Minibinder design against a bacterial outer membrane lipoprotein-sorting protein

A helical phenylalanine, next to an arginine, is the landmark of this site on the target, a bacterial outer membrane lipoprotein-sorting protein. The structures here are predictions, and every change in binding comes from a computer model's assessment of them, with nothing measured.

Target sequence: MKHALALVTGWLLLFSGSAHATEPDAAEILKTSDRARGGGLPGIRWTVRITPVNGAEAEPERVLLLKAHATASLAETREPVRFKGSKLLQVDRNMWMSRPGLRKPIPISPRQKLSGQASQGDIASTNYATDYKAKLLREEEIEGEATYVLELTAVNTFCTYDRITYWVSKARHVGVKADFISLSGKRLKSATFEYANQLSHDGKTFPFVSRMTIQDALTSAKTTLEYSDVQVAELPRGTFDVNRLGN

Starting binder, 69 residues: DEDDMVEFAVEMFRRLREQDEDGDDDDEDRIEFVAFMIEWILMFFGGFSDEEAERIARRVRRRLRALLQ

Folding the sequences together gives this model.
């Protein structure tokens, strides 16, 4: 019995040398992490409450109704009332804004990056695996949770960020932290993610993002995004039609 | 940054003015529309407080009115 255990141990040491060939697949880790943010679904509809945390004073609620799938998103303002019905549409690389009564939507140049805490790409992004190539950098523990640390590199020039450092929980298979990085290597902002929502699709229940907290790298400014009323939706083709923004 | 948003406002104003083939809108209406859209963007996608977004919108109004002189 002792000689059998020694032979098994020796055999395992030989296979330990082969373990380097079984490194976790970063692309699959990223793709799996997208599910909790809407990846692989036909479309998502949700409510987002935006809270800038620059001071102690209460501010009026800022509420968007969002509809998104892999290549398009539509944000419609619900609150405050003075902005109700104002819309931001993105289809692939093109963006337009509108409000009730506007005859023609106003195109927004891809080069006109909205400096700040929460871009539409932060609020409505559902699929990092489509836009980014993933490389495993290391493993790291964050607040007692083991993570894979991925380097995400933009696959084209139309991605919101050139690179993202992305921490994915090993146990929960969700992204828990992100650093957003420019071409020059400058960190622009960081985010943390919480997953207290549940989403039902095809008889299965999945965790879904409930909160994203974004902090600007250069200022003390923070923005909290709270996600509620999350639903899988099969969005009609007309949902993202620029010609319907004026309604 | 704030300066970039003001320059974006100027670009939006010029584009709206060029697209007004019928002359239905006057420049004061365009200024108020641009200021409204900038304030909206700053609050919802820029993470600005109500006070800062309104201040920048006032700066936009001043800048656009100066262009008409």
């Amino acid at each position: 019995m002792k000689h059998a255990l020694a032979l098994v141990t020796g055999w395992l040491l030989l296979f330990s040398g082969s373990a380097h060939a079984t490194e976790p697949d970063a692309a699959e880790i990223l793709k799996t992490s997208d599910r909790a943010r809407g990846g692989g679904l036909p479309g998502i509809r949700w409510t987002v409450r935006i809270t800038p945390v620059n001071g102690a004073e209460a501010e009026p609620e800022r509420v968007l109704l969002l509809k998104a799938h892999a290549t398009a998103s539509l944000a419609e303002t619900r609150e405050p009332v003075r902005f109700k019905g104002s819309k931001l549409l993105q289809v692939d690389r093109n963006m337009w804004m509108s409000r009730p009564g506007l005859r023609k939507p106003i195109p927004i140049s891809p080069r006109q990056k909205l400096s700040g805490q929460a871009s539409q790409g932060d609020i409505a992004s559902t699929n990092y695996a489509t836009d980014y190539k993933a490389k495993l950098l290391r493993e790291e523990e964050i607040e007692g949770e083991a993570t894979y640390v991925l380097e995400l590199t933009a696959v084209n020039t139309f991605c919101t960020y050139d690179r993202i450092t992305y921490w994915v929980s090993k146990a929960r298979h969700v992204g828990v932290k992100a650093d957003f990085i420019s071409l020059s290597g400058k960190r622009l902002k960081s985010a943390t993610f919480e997953y207290a929502n549940q989403l039902s699709h095809d008889g299965k229940t999945f965790p879904f993002v409930s909160r994203m907290t974004i902090q600007d790298a250069l200022t003390s400014a923070k923005t909290t995004l709270e996600y509620s009323d999350v639903q899988v939706a099969e969005l009609p083709r007309g949902t993202f039609d620029v010609n319907r923004l004026g309604n | 940054d704030e300066d970039d948003m003001v320059e974006f406002a100027v670009e939006m104003f010029r584009r709206l003015r060029e697209q007004d083939e019928d002359g239905d809108d006057d420049d004061e209406d365009r200024i108020e529309f641009v200021a409204f859209m900038i304030e909206w963007i700053l609050m919802f996608f820029g993470g600005f407080s109500d006070e800062e977004a309104e201040r920048i919108a006032r700066r936009v109004r001043r800048r656009l009115r100066a262009l008409l002189q």

The binder's second helix lies against that phenylalanine, target F83, and neighboring strands, while its first helix meets the target loop around I106. Each design mutates the working design, the best binder so far, and is compared with it.

Design 1. G47L adds a side chain in the loop after helix 2, where glycine only grazes target P52, N54, Q117 and T223. The mutation is predicted to weaken binding greatly and is dropped. No reliable complex emerges. The turn may need glycine's backbone flexibility, or it may lack room for leucine.

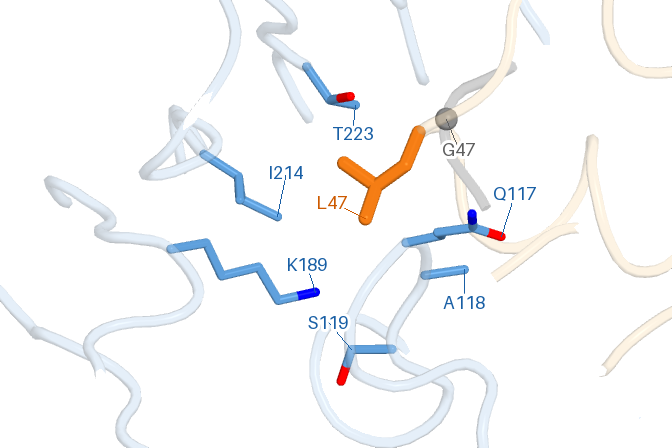
G47L near target Q117, A118, S119 and T223, with the old residue in gray, the new one in orange and target residues in blue. Throughout, dashed lines are the polar contacts of just the one model drawn; the text counts only contacts that most of the models share.

Design 2. R15E reverses a charge in helix 1, where arginine rests on target P107 and hydrogen-bonds to its backbone. The swap is predicted to be harmless but brings no gain, so arginine stays. Glutamate loses the hydrogen bond yet still lies against P107, suggesting that neither the bond nor the positive charge contributes much.

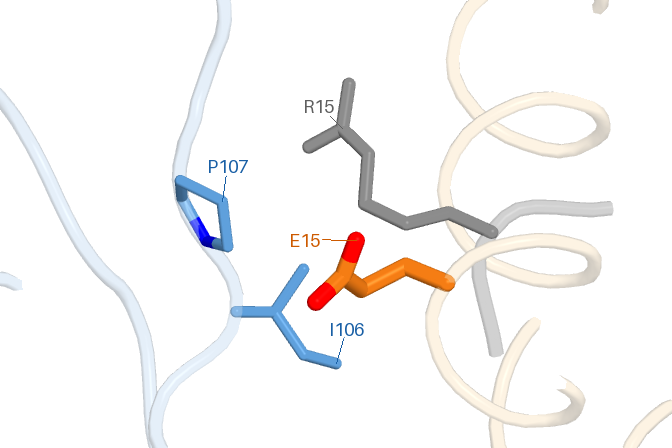
R15E beside target I106 and P107.

Design 3. F45G removes a helix 2 ring that packs against target L64, L88, Q120 and I123. Predicted binding weakens sharply, and F45 is retained. Glycine makes a backbone hydrogen bond with target A118, but that apparently cannot replace a ring covering a largely hydrophobic patch. Glycine may also loosen the end of the helix.

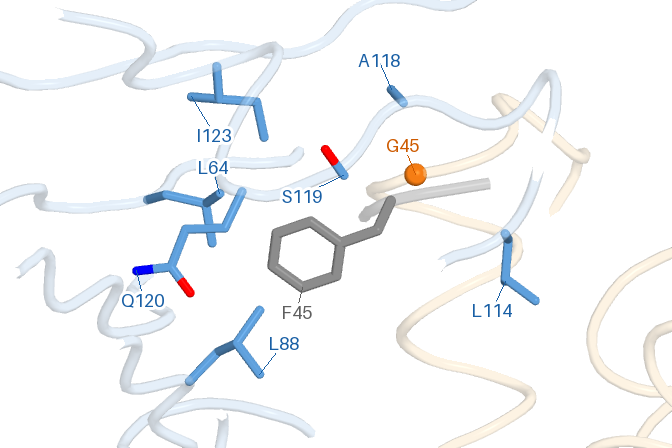
F45G with target L64, L88, A118, Q120 and I123.

Design 4. M43Q replaces a helix 2 methionine that leans on target R62 and F83 and hydrogen-bonds to R62 through its backbone. This is predicted to be very harmful and goes no further. The binder cannot be placed with confidence. Glutamine is similar in length, so its polar amide is the likely problem beside the F83 ring.

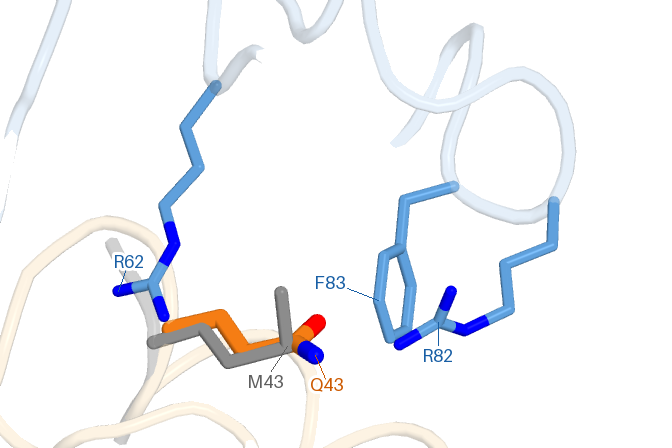
M43Q overlaid on the working design's pose, near target R62, R82 and F83.

Design 5. E39D shortens a helix 2 acid that forms a salt bridge with target R82 and touches F83. It is predicted to weaken binding, so glutamate remains. Aspartate keeps both contacts, but binder D50 switches its salt bridge from target R62 to R82. The shorter reach may disturb this charge network, and aspartate is also less suited to a helix.

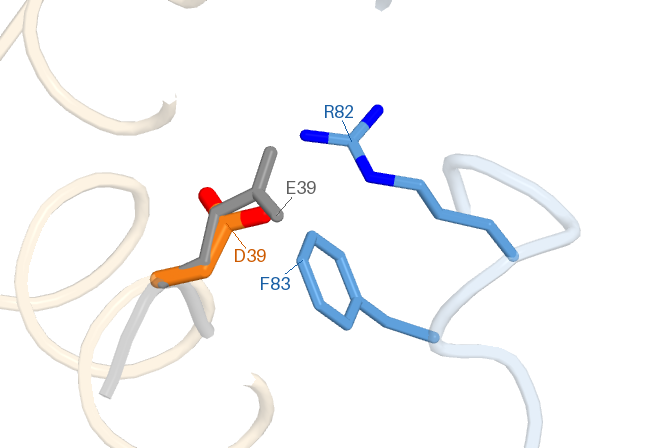
E39D next to target R82 and F83.

Design 6. F33I puts a smaller, branched side chain in helix 2, where phenylalanine contacts target R99, L102 and I106. The mutation is predicted to strengthen binding and enters the working design. Isoleucine touches only L102, but binder F45 gains packing and a backbone hydrogen bond with target S119, and binder F8 takes over from M5 against target L114. Less bulk may let the helices settle more comfortably.

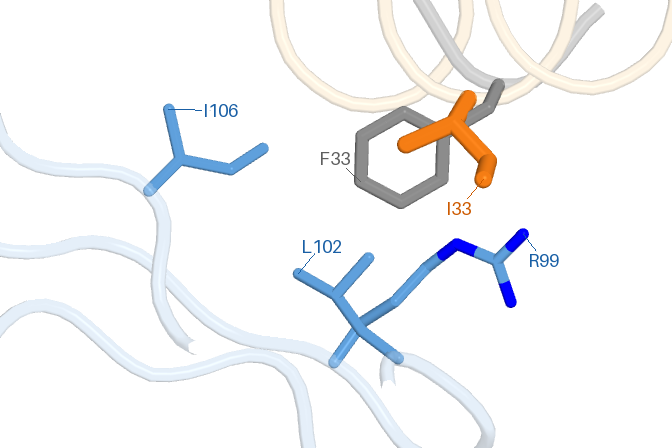
F33I among target R99, L102 and I106.

Design 7. D24E lengthens an acid in the loop after helix 1 that pairs with target R103. Predicted binding is essentially unchanged, and D24 stays. Glutamate forms the same salt bridge, probably because a loop can absorb the extra length.

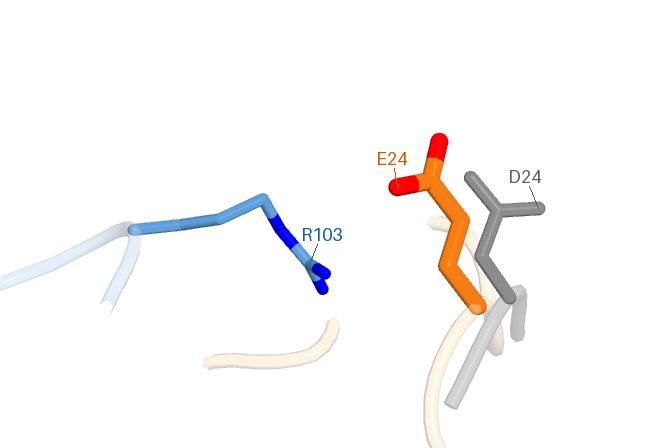
D24E facing target R103.

Design 8. W40Y changes a helix 2 tryptophan that hydrogen-bonds to target T77 and packs against F83, S86, K87, L88 and M97. The model predicts weaker binding, so tryptophan is kept. Tyrosine preserves the hydrogen bond but no longer reaches K87 or L88, and binder F8 and M12 lose touch with target M97. The smaller ring seems to underfill the pocket, despite new contacts from binder M37 and F45.

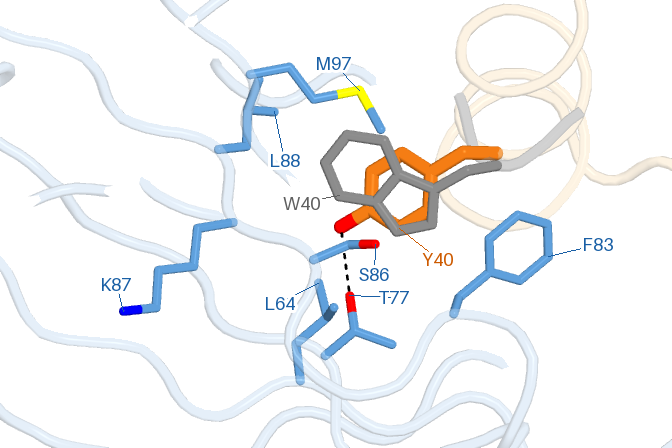
W40Y with target T77, F83, S86, K87, L88 and M97.

Design 9. I33D places a charge where the recently adopted isoleucine rests on target L102. It is predicted to be harmful, and isoleucine remains. Aspartate still touches L102 and adds a salt bridge with target R99, but binder F8, R15 and F45 lose contacts with target M97, P107 and S119, respectively. With the phenylalanine result, this suggests the position prefers a compact hydrophobe to either a ring or an acid.

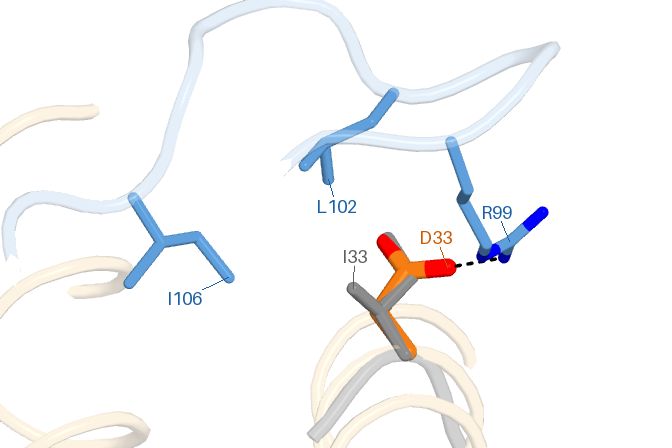
I33D near target R99, L102 and I106.

Design 10. E39W exchanges the glutamate that meets target R82 and F83 for a large aromatic. A severe loss of binding is predicted, and the mutation is discarded. The model finds no convincing placement for the binder. Tryptophan cannot form the salt bridge and may crowd F83. Given the aspartate result, both charge and reach seem to matter.

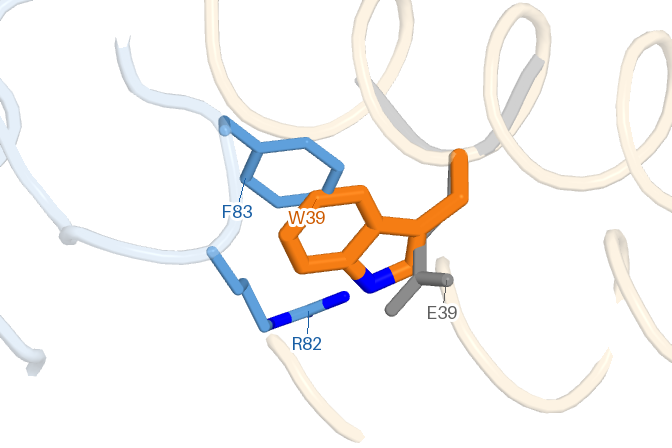
E39W superimposed on the working design's pose, beside target R82 and F83.

Design 11. E21D shortens a loop glutamate that only brushes target K104. The predicted effect is neutral, leaving the working design as it is. Aspartate has no lasting contact with the target, and there was probably little interaction to lose.

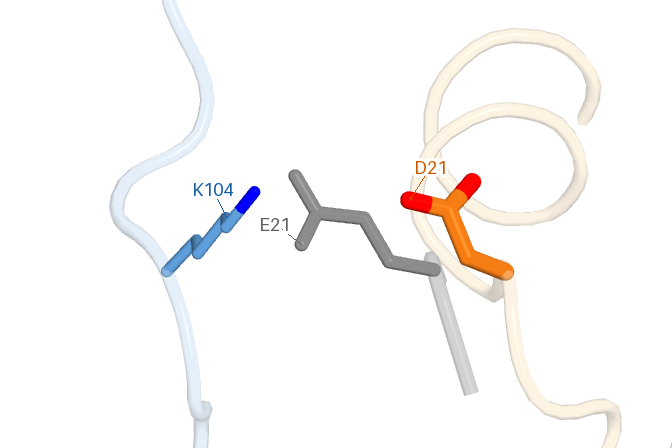
E21D near target K104.

Design 12. E21L makes the same loop position hydrophobic, replacing the acid that skims target K104. This is predicted to be harmless, without any benefit, and is not adopted. Leucine finds no stable partner either, so the position probably faces mostly solvent.

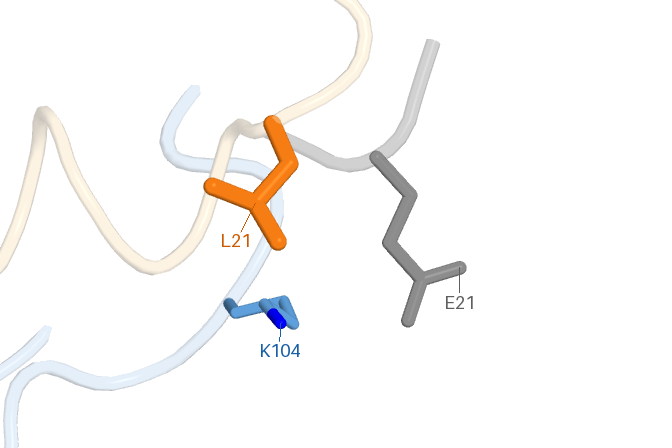
E21L near target K104.

Design 13. M37E introduces an acid in helix 2, where methionine lies across target M97, S98 and R99. Binding is predicted to weaken drastically, so M37 stays. No dependable bound structure results. Although R99 offers a positive charge nearby, the cost of burying a carboxylate against M97 probably outweighs any attraction.

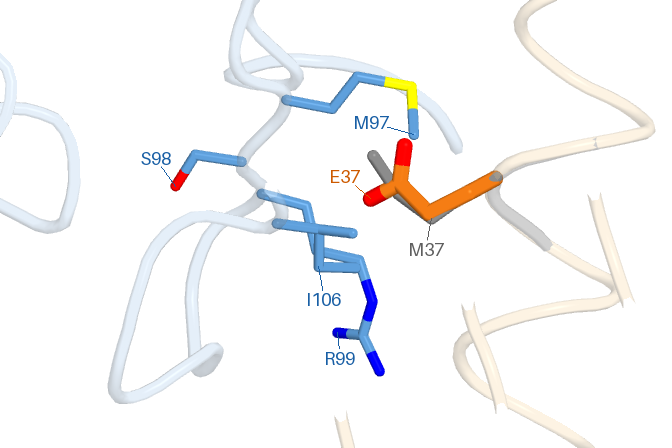
M37E laid over the working design's pose, with target M97, S98, R99 and I106.

Design 14. R15Y brings an aromatic ring to helix 1, where arginine now simply packs against target P107. It is predicted to be helpful and joins F33I in the working design. Tyrosine covers target I106 and P107 and hydrogen-bonds to the backbone of P105. Binder E11 and Q19 gain hydrogen bonds to target Q112 and K104, though F45 stops packing on S119. Since arginine and glutamate fared alike earlier, the gain plausibly reflects the ring's fit on this proline-rich loop more than any change in charge.

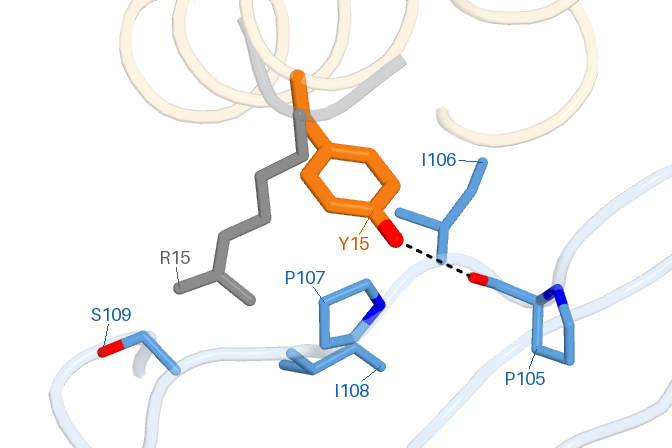
R15Y against target P105, I106 and P107.

Design 15. I41F enlarges a helix 2 side chain that contacts target M97. The mutation is predicted to weaken binding and is set aside. Phenylalanine still touches M97 but gains no new partner, while binder E11 loses its hydrogen bond to target Q112. The ring may nudge helix 1, though the contacts alone do not settle the cause.

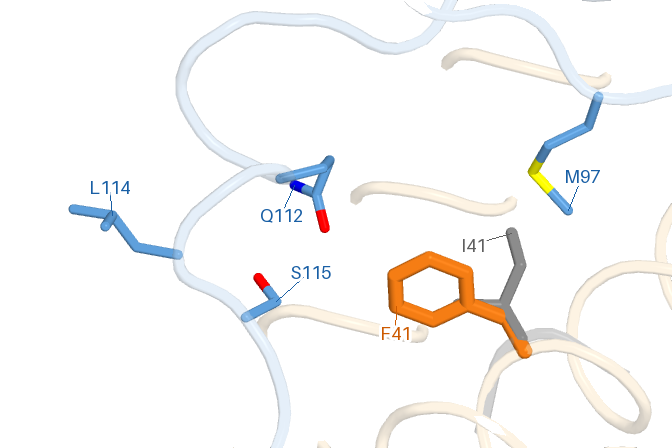
I41F with target M97, Q112, L114 and S115.

Design 16. W40Y is tested with Y15 in place, where tryptophan still bonds to target T77 and spans F83, S86, K87, L88 and M97. Once again it is predicted to be harmful, and W40 stays. Tyrosine holds T77 but gives up K87 and L88. Binder F8 and M12 leave target M97, and Y15 loses its bond to P105. The repeat suggests that tryptophan both fills the pocket and helps seat helix 1.

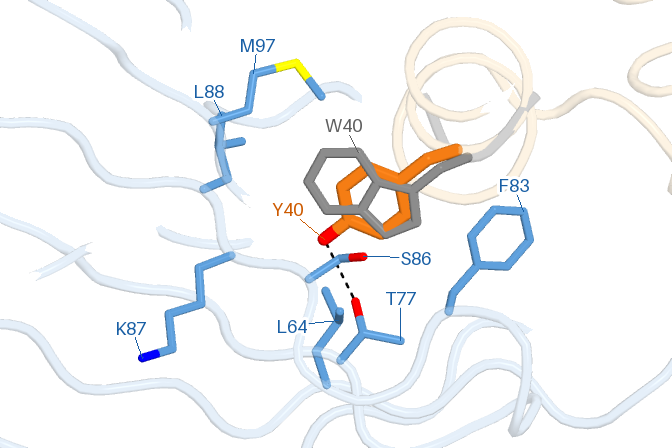
W40Y among target T77, F83, S86, K87, L88 and M97.

Design 17. D24E is also tested alongside Y15, with aspartate still paired to target R103. No real change in binding is predicted, so it is not carried forward. The salt bridge persists, and binder E11 loses its bond to target Q112 at no evident cost. Either acid appears to serve.

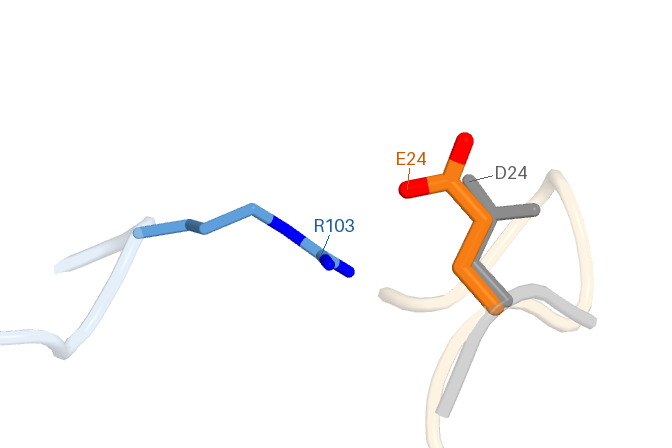
D24E beside target R103.

The best design overall carries F33I+R15Y. It has a confidently modelled interface and is predicted to bind more strongly than the starting binder.

Final binder: DEDDMVEFAVEMFRYLREQDEDGDDDDEDRIEIVAFMIEWILMFFGGFSDEEAERIARRVRRRLRALLQ

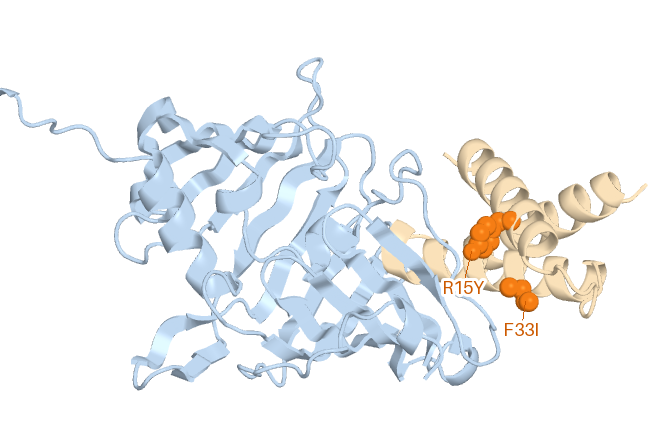
The whole final complex, with the target in pale blue, the binder in pale orange and the mutated side chains as orange spheres.

The predictions favor a binder whose second helix presents a closely fitted hydrophobic face. They favor tryptophan at 40 between target F83, L88 and M97, phenylalanine at 45 over L64, L88 and I123, and methionines at 37 and 43 against M97 and F83. Binder F8, M12, F36 and F44 complete the modelled core but were not varied. Isoleucine is preferred at 33 and 41, glutamate at 39 to pair with target R82, and glycine at 47 in the following turn. On helix 1, tyrosine at 15 suits the target loop from P105 to P107. Loop position 21 tolerates an acid or leucine, and 24 takes either acid.

The predictions argue against acids at 33 or 37, even with target R99 close by, and against a polar amide at 43. They also disfavor smaller side chains at 39, 40 or 45, and added bulk at 39, 41 or 47.